Sequence variants of a nanobody against a bacterial helix-turn-helix protein

The target was a bacterial helix-turn-helix domain-containing protein: MATKHLNQIDLAARWNISHRTLERWRWTGEGPRFVKLGGRVVYRLEDVEEYEREQIRASTADIPTKPAA

The starting nanobody, numbered sequentially rather than by an antibody scheme, was: AVQLQASGGGFVQPGGSLRLSCAASGFTFSNYDMGWFRQAPGKEREFVSAIMASDGATYYADSVKGRFTISRDNSKNTVYLQMNSLRAEDTATYYCAAMSDSYTLGRRPSFYWGQGTQVTVSS

Co-folded model of the target and the binder:
């Protein structure tokens, strides 16, 4: 079963961060774009990959794996 | 139509407490993450607190942690903000928000907004 979407648990696992970081980021306007559908949040893989590419461009050292502040 | 009505603001001395309420209608309240923002004169609207619908997890801006407590009562379609140990810096219009069901372009969420309620902390 293939999907172009990640839920917040999948994305948290991909980046090795807490899903709570993703929850906070949605309120503060940080992190990748997301889609909210009736209480469900999904991240399109293409938006996740765009965010990752932006963070690589901003730093040659690391992709962001920790919350801002 | 979605409606969010915030109330409970007022004048209070530093160190005092207030409890804000936000009554919601026009959507299935128990499915929606709720939060509070505030805006002081001459400043941008800033995040204060949020409570998730799924498991009740709470989030706070660093400036209010330990002093403010968000809660919700799904039977009353109401979210609350208990504000203790108030400081002059907490003076602002406080806005209730519900994270809307929409595709968010960029990283900015879409919100349904309520009317603000004024909180003034003054000696």

All structures and binding outcomes described here were computational predictions, not laboratory measurements.

1. In simulations of the complex, the M52R variant was predicted to bind far less favorably than the parent sequence, here the starting nanobody. Met52, in the binder's CDR2, had rested against Glu23 in a target helix. Arginine might have been expected to pair with that glutamate, but the variant could not be placed reliably on the target, so the cause remained unclear.

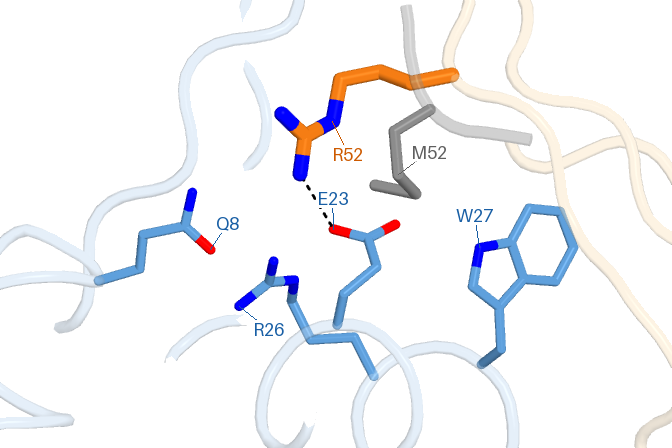
M52R is shown with the old side chain in gray, the new one in orange, and target Gln8, Glu23, Arg26 and Trp27 in blue. The close-ups each come from a single predicted structure, whose polar contacts are dashed; the text follows the consensus of the predictions, so the two can differ.

2. Making A50E+F111L was predicted to compromise binding severely. Binder Ala50 in CDR2 and Phe111 in CDR3 had both packed against target Trp27, and the variant had no dependable binding arrangement. Burying a charge beside the tryptophan and removing an aromatic partner could each have been costly, but their effects were not separated.

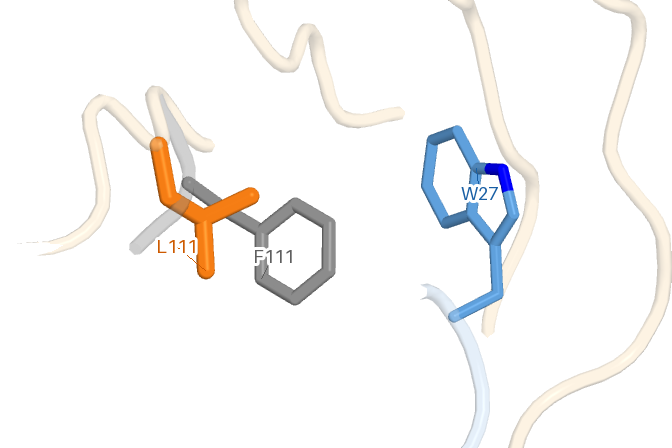
F111L is shown beside target Trp27, with the variant superimposed on the parent's pose.

3. With M52L+D101Y, the binder was expected to bind much less tightly. Its Met52 had contacted target Glu23, while Asp101 in CDR3 had hydrogen-bonded to the backbone of target Gly38. The mutations introduced a branched side chain and a bulky ring, but the modelled complex was too uncertain to show whether either fitted poorly.

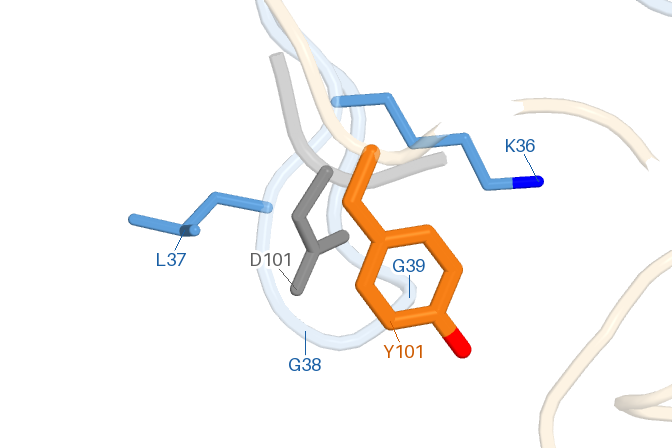
D101Y is shown with target Lys36, Leu37, Gly38 and Gly39.

4. The T104Y variant was predicted to bind about as strongly as the parent sequence and was not kept. In CDR3, Thr104 had lain against target Phe34, whereas the tyrosine lay against target Arg44. One contact apparently replaced another of similar worth.

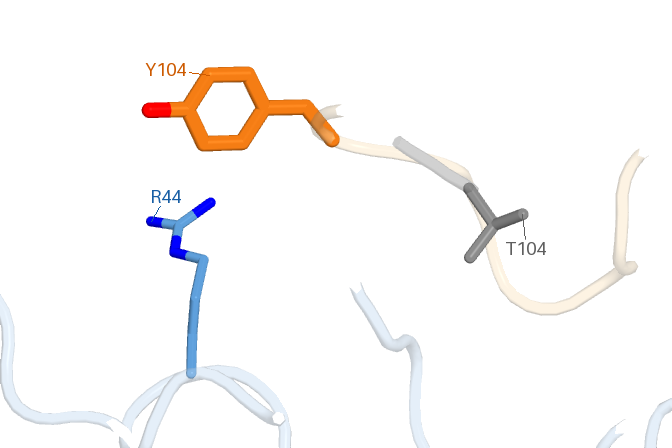
T104Y is shown beside target Arg44, with the parent superimposed on the new pose.

5. In the modelled complex, the R107Y variant bound about as favorably as the parent sequence, which was retained. Arg107 in CDR3 had packed against target Gly31 and Pro32, hydrogen-bonded to the backbone of that glycine and formed a salt bridge with target Glu54. Tyrosine only grazed target Phe34. The arginine's contacts therefore seemed to add little net benefit, as can happen when polar groups interact equally well with water.

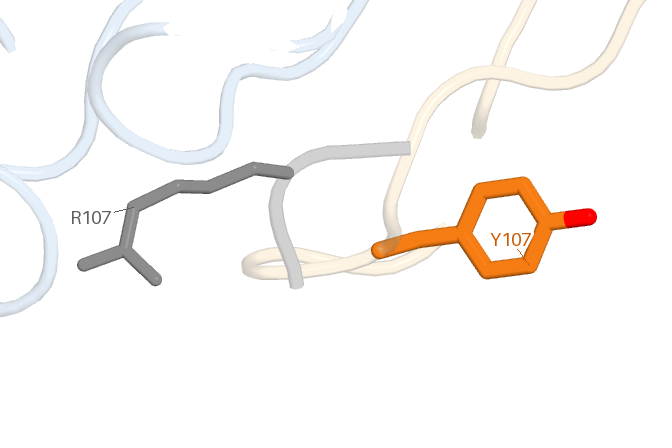
R107Y is shown with the parent superimposed on the new pose and no target residue near enough to draw.

6. Introducing L105W was predicted to improve binding, and this variant became the parent sequence. Leu105 in CDR3 had scarcely reached target Arg33, but tryptophan packed against target His5, Phe34, Val35, Val42, Tyr43 and Arg44. Its broad ring probably covered a surface around the target's strands that leucine had left unused. Binder Gly106 also gained a backbone hydrogen bond with target Phe34, and binder Asp101 met target Lys36, although binder Arg107 came near the like charge of target Arg33.

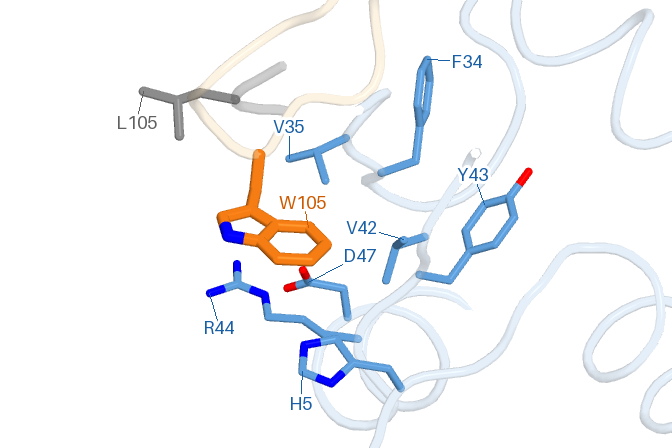
L105W is shown with target His5, Phe34, Val35, Val42, Tyr43 and Arg44, the parent being superimposed on the new pose.

7. With D55E+M99L, the binder was expected to bind less tightly. Asp55 in CDR2 had formed a salt bridge with target Arg20, whereas the longer glutamate merely brushed target His19. In CDR3, Leu99 kept methionine's contacts with target Trp27 and Lys36 and added Phe34. Among other shifts, binder Asp33 lost its salt bridge to target Lys36. The two lost charge pairs may have outweighed the new packing, though neither mutation was tested alone.

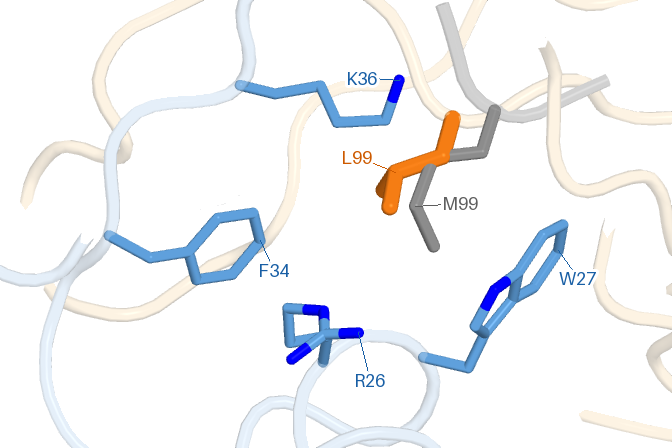
M99L is shown with target Arg26, Trp27, Phe34 and Lys36.

8. The A50I+W105V variant was predicted to bind far less strongly. Binder Ile50 still touched target Trp27, but Val105 made no lasting contact where tryptophan had covered a wide patch. Phe47 in the binder's framework also lost its hold on target Trp27 and Thr28. Valine was plausibly too short, and isoleucine may have crowded its neighbors.

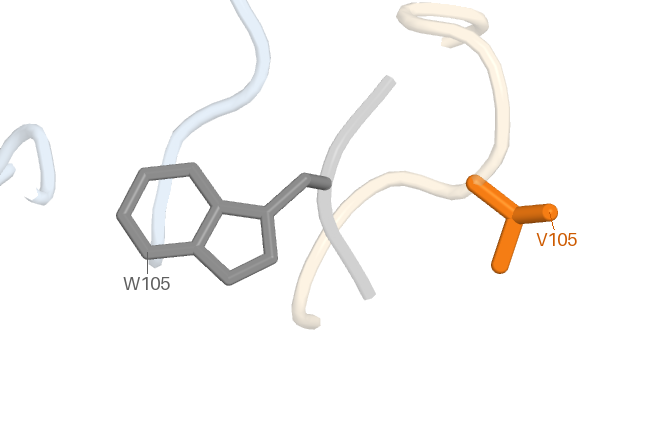
W105V is shown with the parent superimposed on the new pose and no target residue near enough to draw.

9. In simulations, the W105Y+P109G variant was predicted to bind more favorably, and it became the parent sequence. Binder Tyr105 kept a ring against target Phe34, Val35 and Arg44 and added Arg33, while giving up His5, Val42 and Tyr43. Further along CDR3, Pro109 had packed against target Arg26 and Phe34, whereas glycine formed a backbone hydrogen bond with that arginine. Glycine has both the flexibility and the amide hydrogen that proline lacks, which may have allowed the bond, but the gain belonged to the pair.

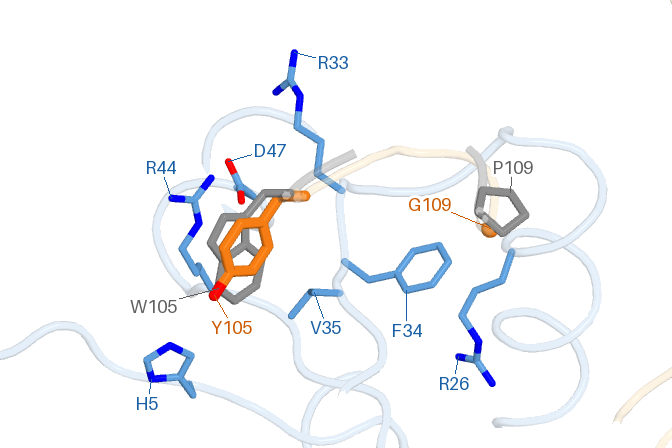
W105Y+P109G is shown with target Arg26, Arg33, Phe34, Val35 and Arg44.

10. Making M99T+Y105V was predicted to weaken binding. Binder Met99 had spanned target Arg26, Trp27 and Lys36, of which threonine reached only Trp27. Binder Val105 likewise kept only target Val35. New backbone hydrogen bonds formed to target Lys36, but binder Asp101 lost contacts along target Lys36 to Gly38. Both short, branched replacements appeared to lack the reach of their predecessors.

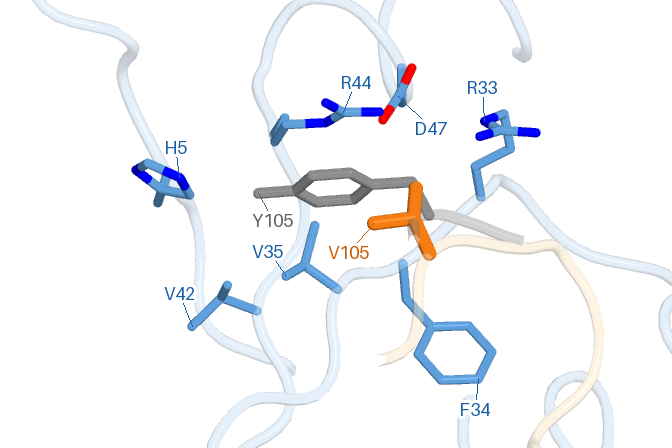
Y105V is shown with target Arg33, Phe34, Val35 and Arg44.

11. With D33Y, the binder was expected to bind much less tightly. Asp33 in CDR1 had formed a salt bridge with target Lys36, and the tyrosine variant settled into no convincing pose. Loss of the negative charge, the added bulk or both could have been responsible.

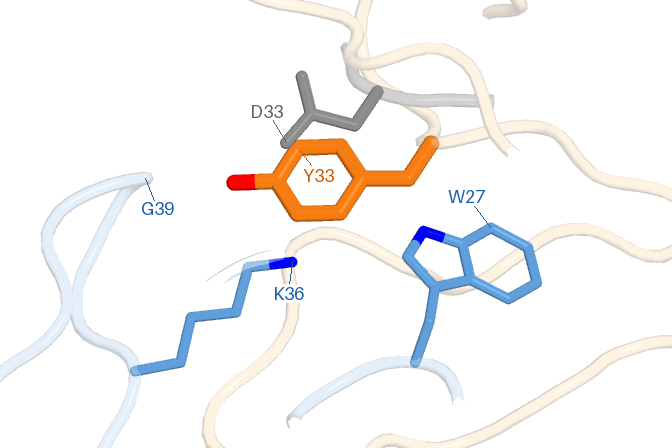
D33Y is shown with target Trp27, Lys36 and Gly39.

12. The A57N+G106D variant was predicted to bind about as strongly as the parent sequence and was not carried forward. In CDR2, Ala57 had only skimmed target Arg20. Asparagine hydrogen-bonded to that arginine, but binder Asp55 lost its salt bridge to it, perhaps an even exchange. In CDR3, Asp106 preserved glycine's hydrogen bond with target Phe34, which used only backbone atoms.

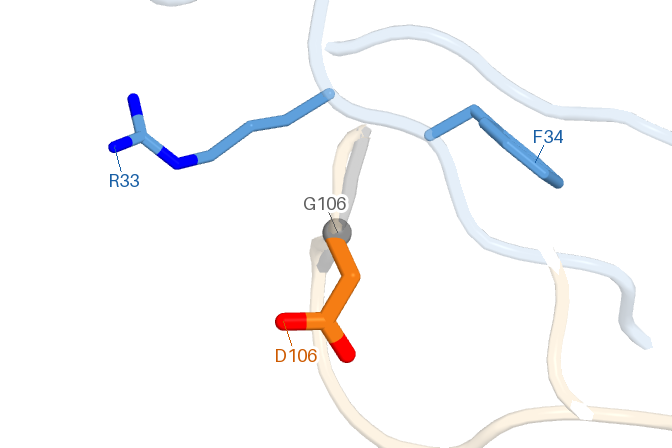
G106D is shown with target Arg33 and Phe34.

13. In the modelled complex, the Y105R variant bound about as favorably as the parent sequence, so tyrosine stayed. Binder Arg105 kept the packing against target Arg33, Val35 and Arg44 but not Phe34, and added a backbone hydrogen bond to target Arg33 and a salt bridge with target Asp47. Repulsion from target Arg44 may have offset these gains. A long side chain seemed able to stand in for a ring here.

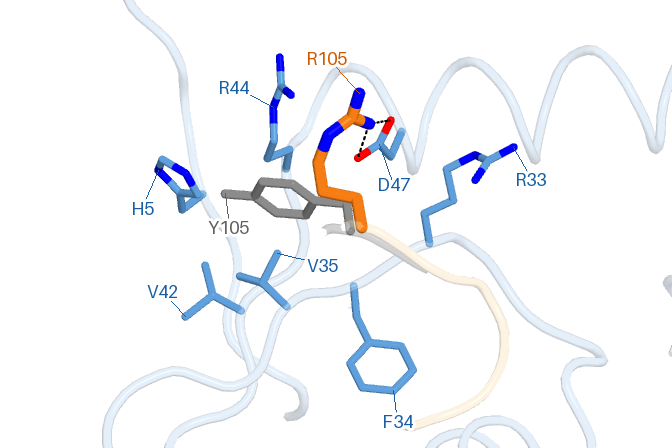
Y105R is shown with target Arg33, Phe34, Val35, Arg44 and Asp47.

14. Introducing G35W was predicted to impair binding greatly. Gly35 in the binder's CDR1 had sat just within reach of target Trp27. No trustworthy pose emerged for the variant, but a reasonable inference was that the large new ring took up space needed by the target's own tryptophan.

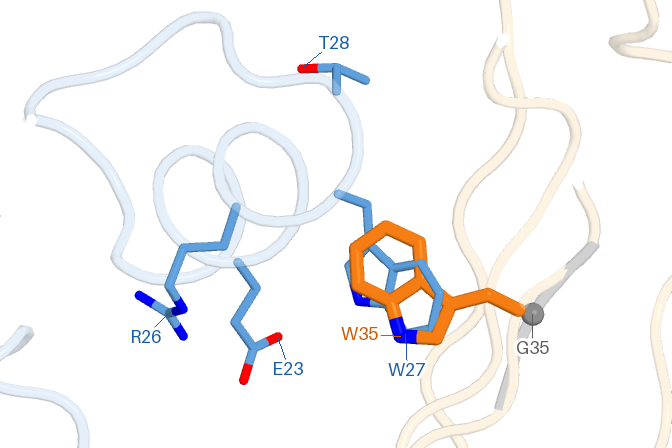
G35W is shown with target Glu23, Arg26, Trp27 and Thr28, the variant being superimposed on the parent's pose.

15. With D33P+G35Q, the binder was expected to bind far less tightly. Proline removed the charge that had paired with target Lys36, and glutamine added bulk near target Trp27. The new contacts could not be determined, but the result agreed with the single mutations at both CDR1 positions.

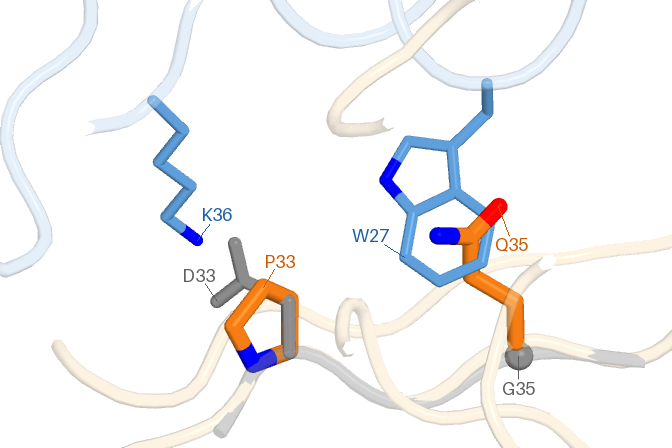
D33P+G35Q is shown with target Trp27 and Lys36, the variant being superimposed on the parent's pose.

16. The Y59G+Y105K variant was predicted to bind less strongly. Tyr59 in CDR2 had lain across target Arg20, Glu23 and Arg24 and hydrogen-bonded to the glutamate, and glycine kept none of this. Binder Lys105 behaved much as arginine had, pairing with target Asp47 while sitting near the positive charge of target Arg44. Because arginine had been tolerated, the loss of Tyr59 was the likelier cause, although it was not isolated.

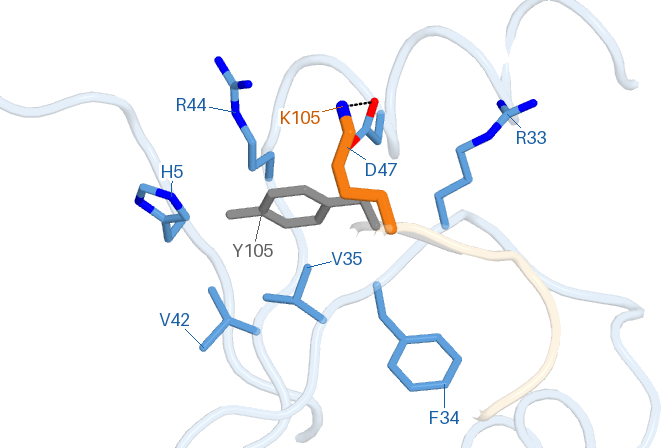
Y105K is shown with target Arg33, Val35, Arg44 and Asp47.

17. In simulations, the D101L+S102D variant was predicted to bind more favorably, and it became the parent sequence. Binder Asp101 had packed along target Lys36 to Gly38 and hydrogen-bonded to the backbones of target Gly38 and Gly39. Leucine engaged only Gly38, through packing and a backbone-to-backbone bond. Binder Asp102 made only glancing contacts and lost serine's backbone bond with target Lys36, but binder Thr104 formed one instead. Binder Tyr105 left target Phe34 and gained a hydrogen bond to target Asp47. The benefit may have come from a resettling of CDR3, since the new side chains alone did not explain it.

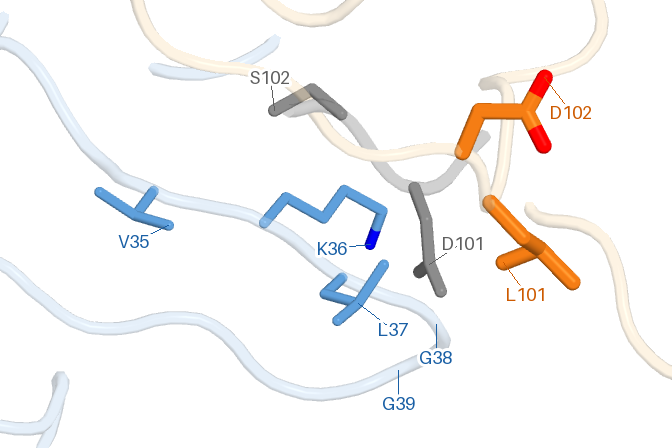
D101L+S102D is shown with target Val35, Lys36, Leu37, Gly38 and Gly39.

18. Making Y59I+G109K was predicted to compromise binding severely. Binder Ile59 still packed against target Glu23 and Arg24 but lacked tyrosine's hydrogen bonds to target Arg20 and Glu23. Binder Lys109 kept the backbone bond with target Arg26 and added packing, yet placed a positive charge beside that arginine. Binder Leu101 also parted from target Gly38. Lost hydrogen bonds and charge repulsion could both have contributed.

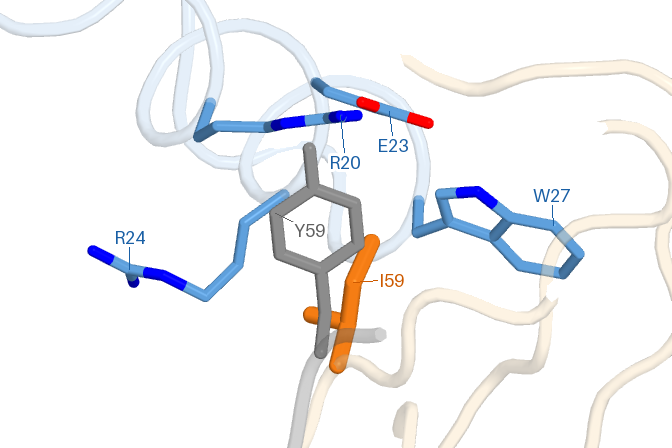
Y59I is shown with target Arg20, Glu23, Arg24 and Trp27.

19. With M99Y+R107W, the binder was expected to bind much less tightly. Its Tyr99 kept the contacts with target Trp27 and Lys36 and added Phe34. Its Trp107 gave up the salt bridge with target Glu54 and instead hydrogen-bonded to the backbones of target Arg26 and Trp27. Meanwhile, binder Arg108 lost its packing against target Trp27 and Thr28. Since R107Y had been tolerated in an earlier parent, crowding by one or both new rings seemed a better explanation than the missing salt bridge.

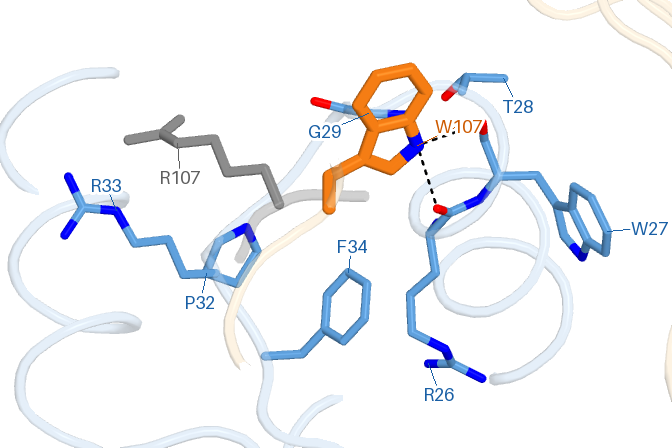
R107W is shown with target Arg26, Trp27, Thr28, Gly29 and Arg33.

The best design was variant 17, which differed from the start by D101L+S102D+L105Y+P109G and was predicted to bind far more favorably, with a confidently modelled interface. Its sequence was: AVQLQASGGGFVQPGGSLRLSCAASGFTFSNYDMGWFRQAPGKEREFVSAIMASDGATYYADSVKGRFTISRDNSKNTVYLQMNSLRAEDTATYYCAAMSLDYTYGRRGSFYWGQGTQVTVSS

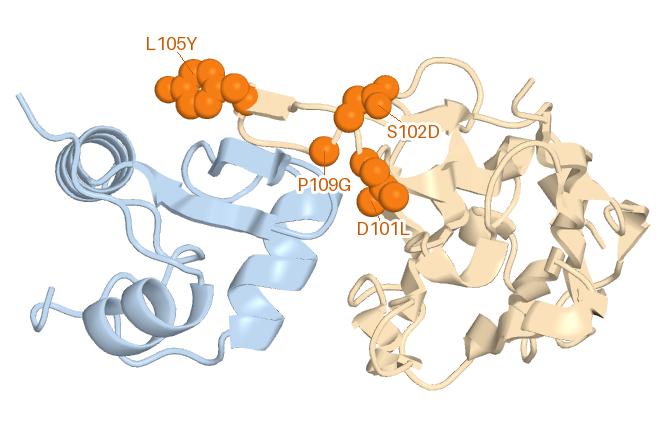
The final complex is shown with the target in pale blue, the binder in pale orange and the side chains that differ from the start as orange spheres.

Overall, the predictions favored a binder that surrounded target Trp27 with nonpolar side chains, namely its own Phe37, Phe47, Ala50, Met52, Met99 and Phe111, and left room there with Gly35. Along the same target helix, they favored binder Tyr59, whose ring and hydroxyl engaged target Arg20, Glu23 and Arg24. Aspartates at binder positions 55 and 33, near target Arg20 and Lys36 respectively, were also best left in place.

Along the target's strands, the predictions favored a large side chain at binder position 105, where tryptophan, tyrosine and arginine all served. They also favored a CDR3 able to form backbone hydrogen bonds with target Arg26, Phe34, Lys36 and Gly38, as it did with Gly109 and the Leu101 and Asp102 pair. Binder positions 57, 104, 106 and 107 accepted some substitutions without gain. The changes to avoid, several of them seen only in pairs, were added bulk or charge around target Trp27, replacement of binder Asp33, Met52, Tyr59 or Met99, valine at binder position 105, and a positive charge beside target Arg26.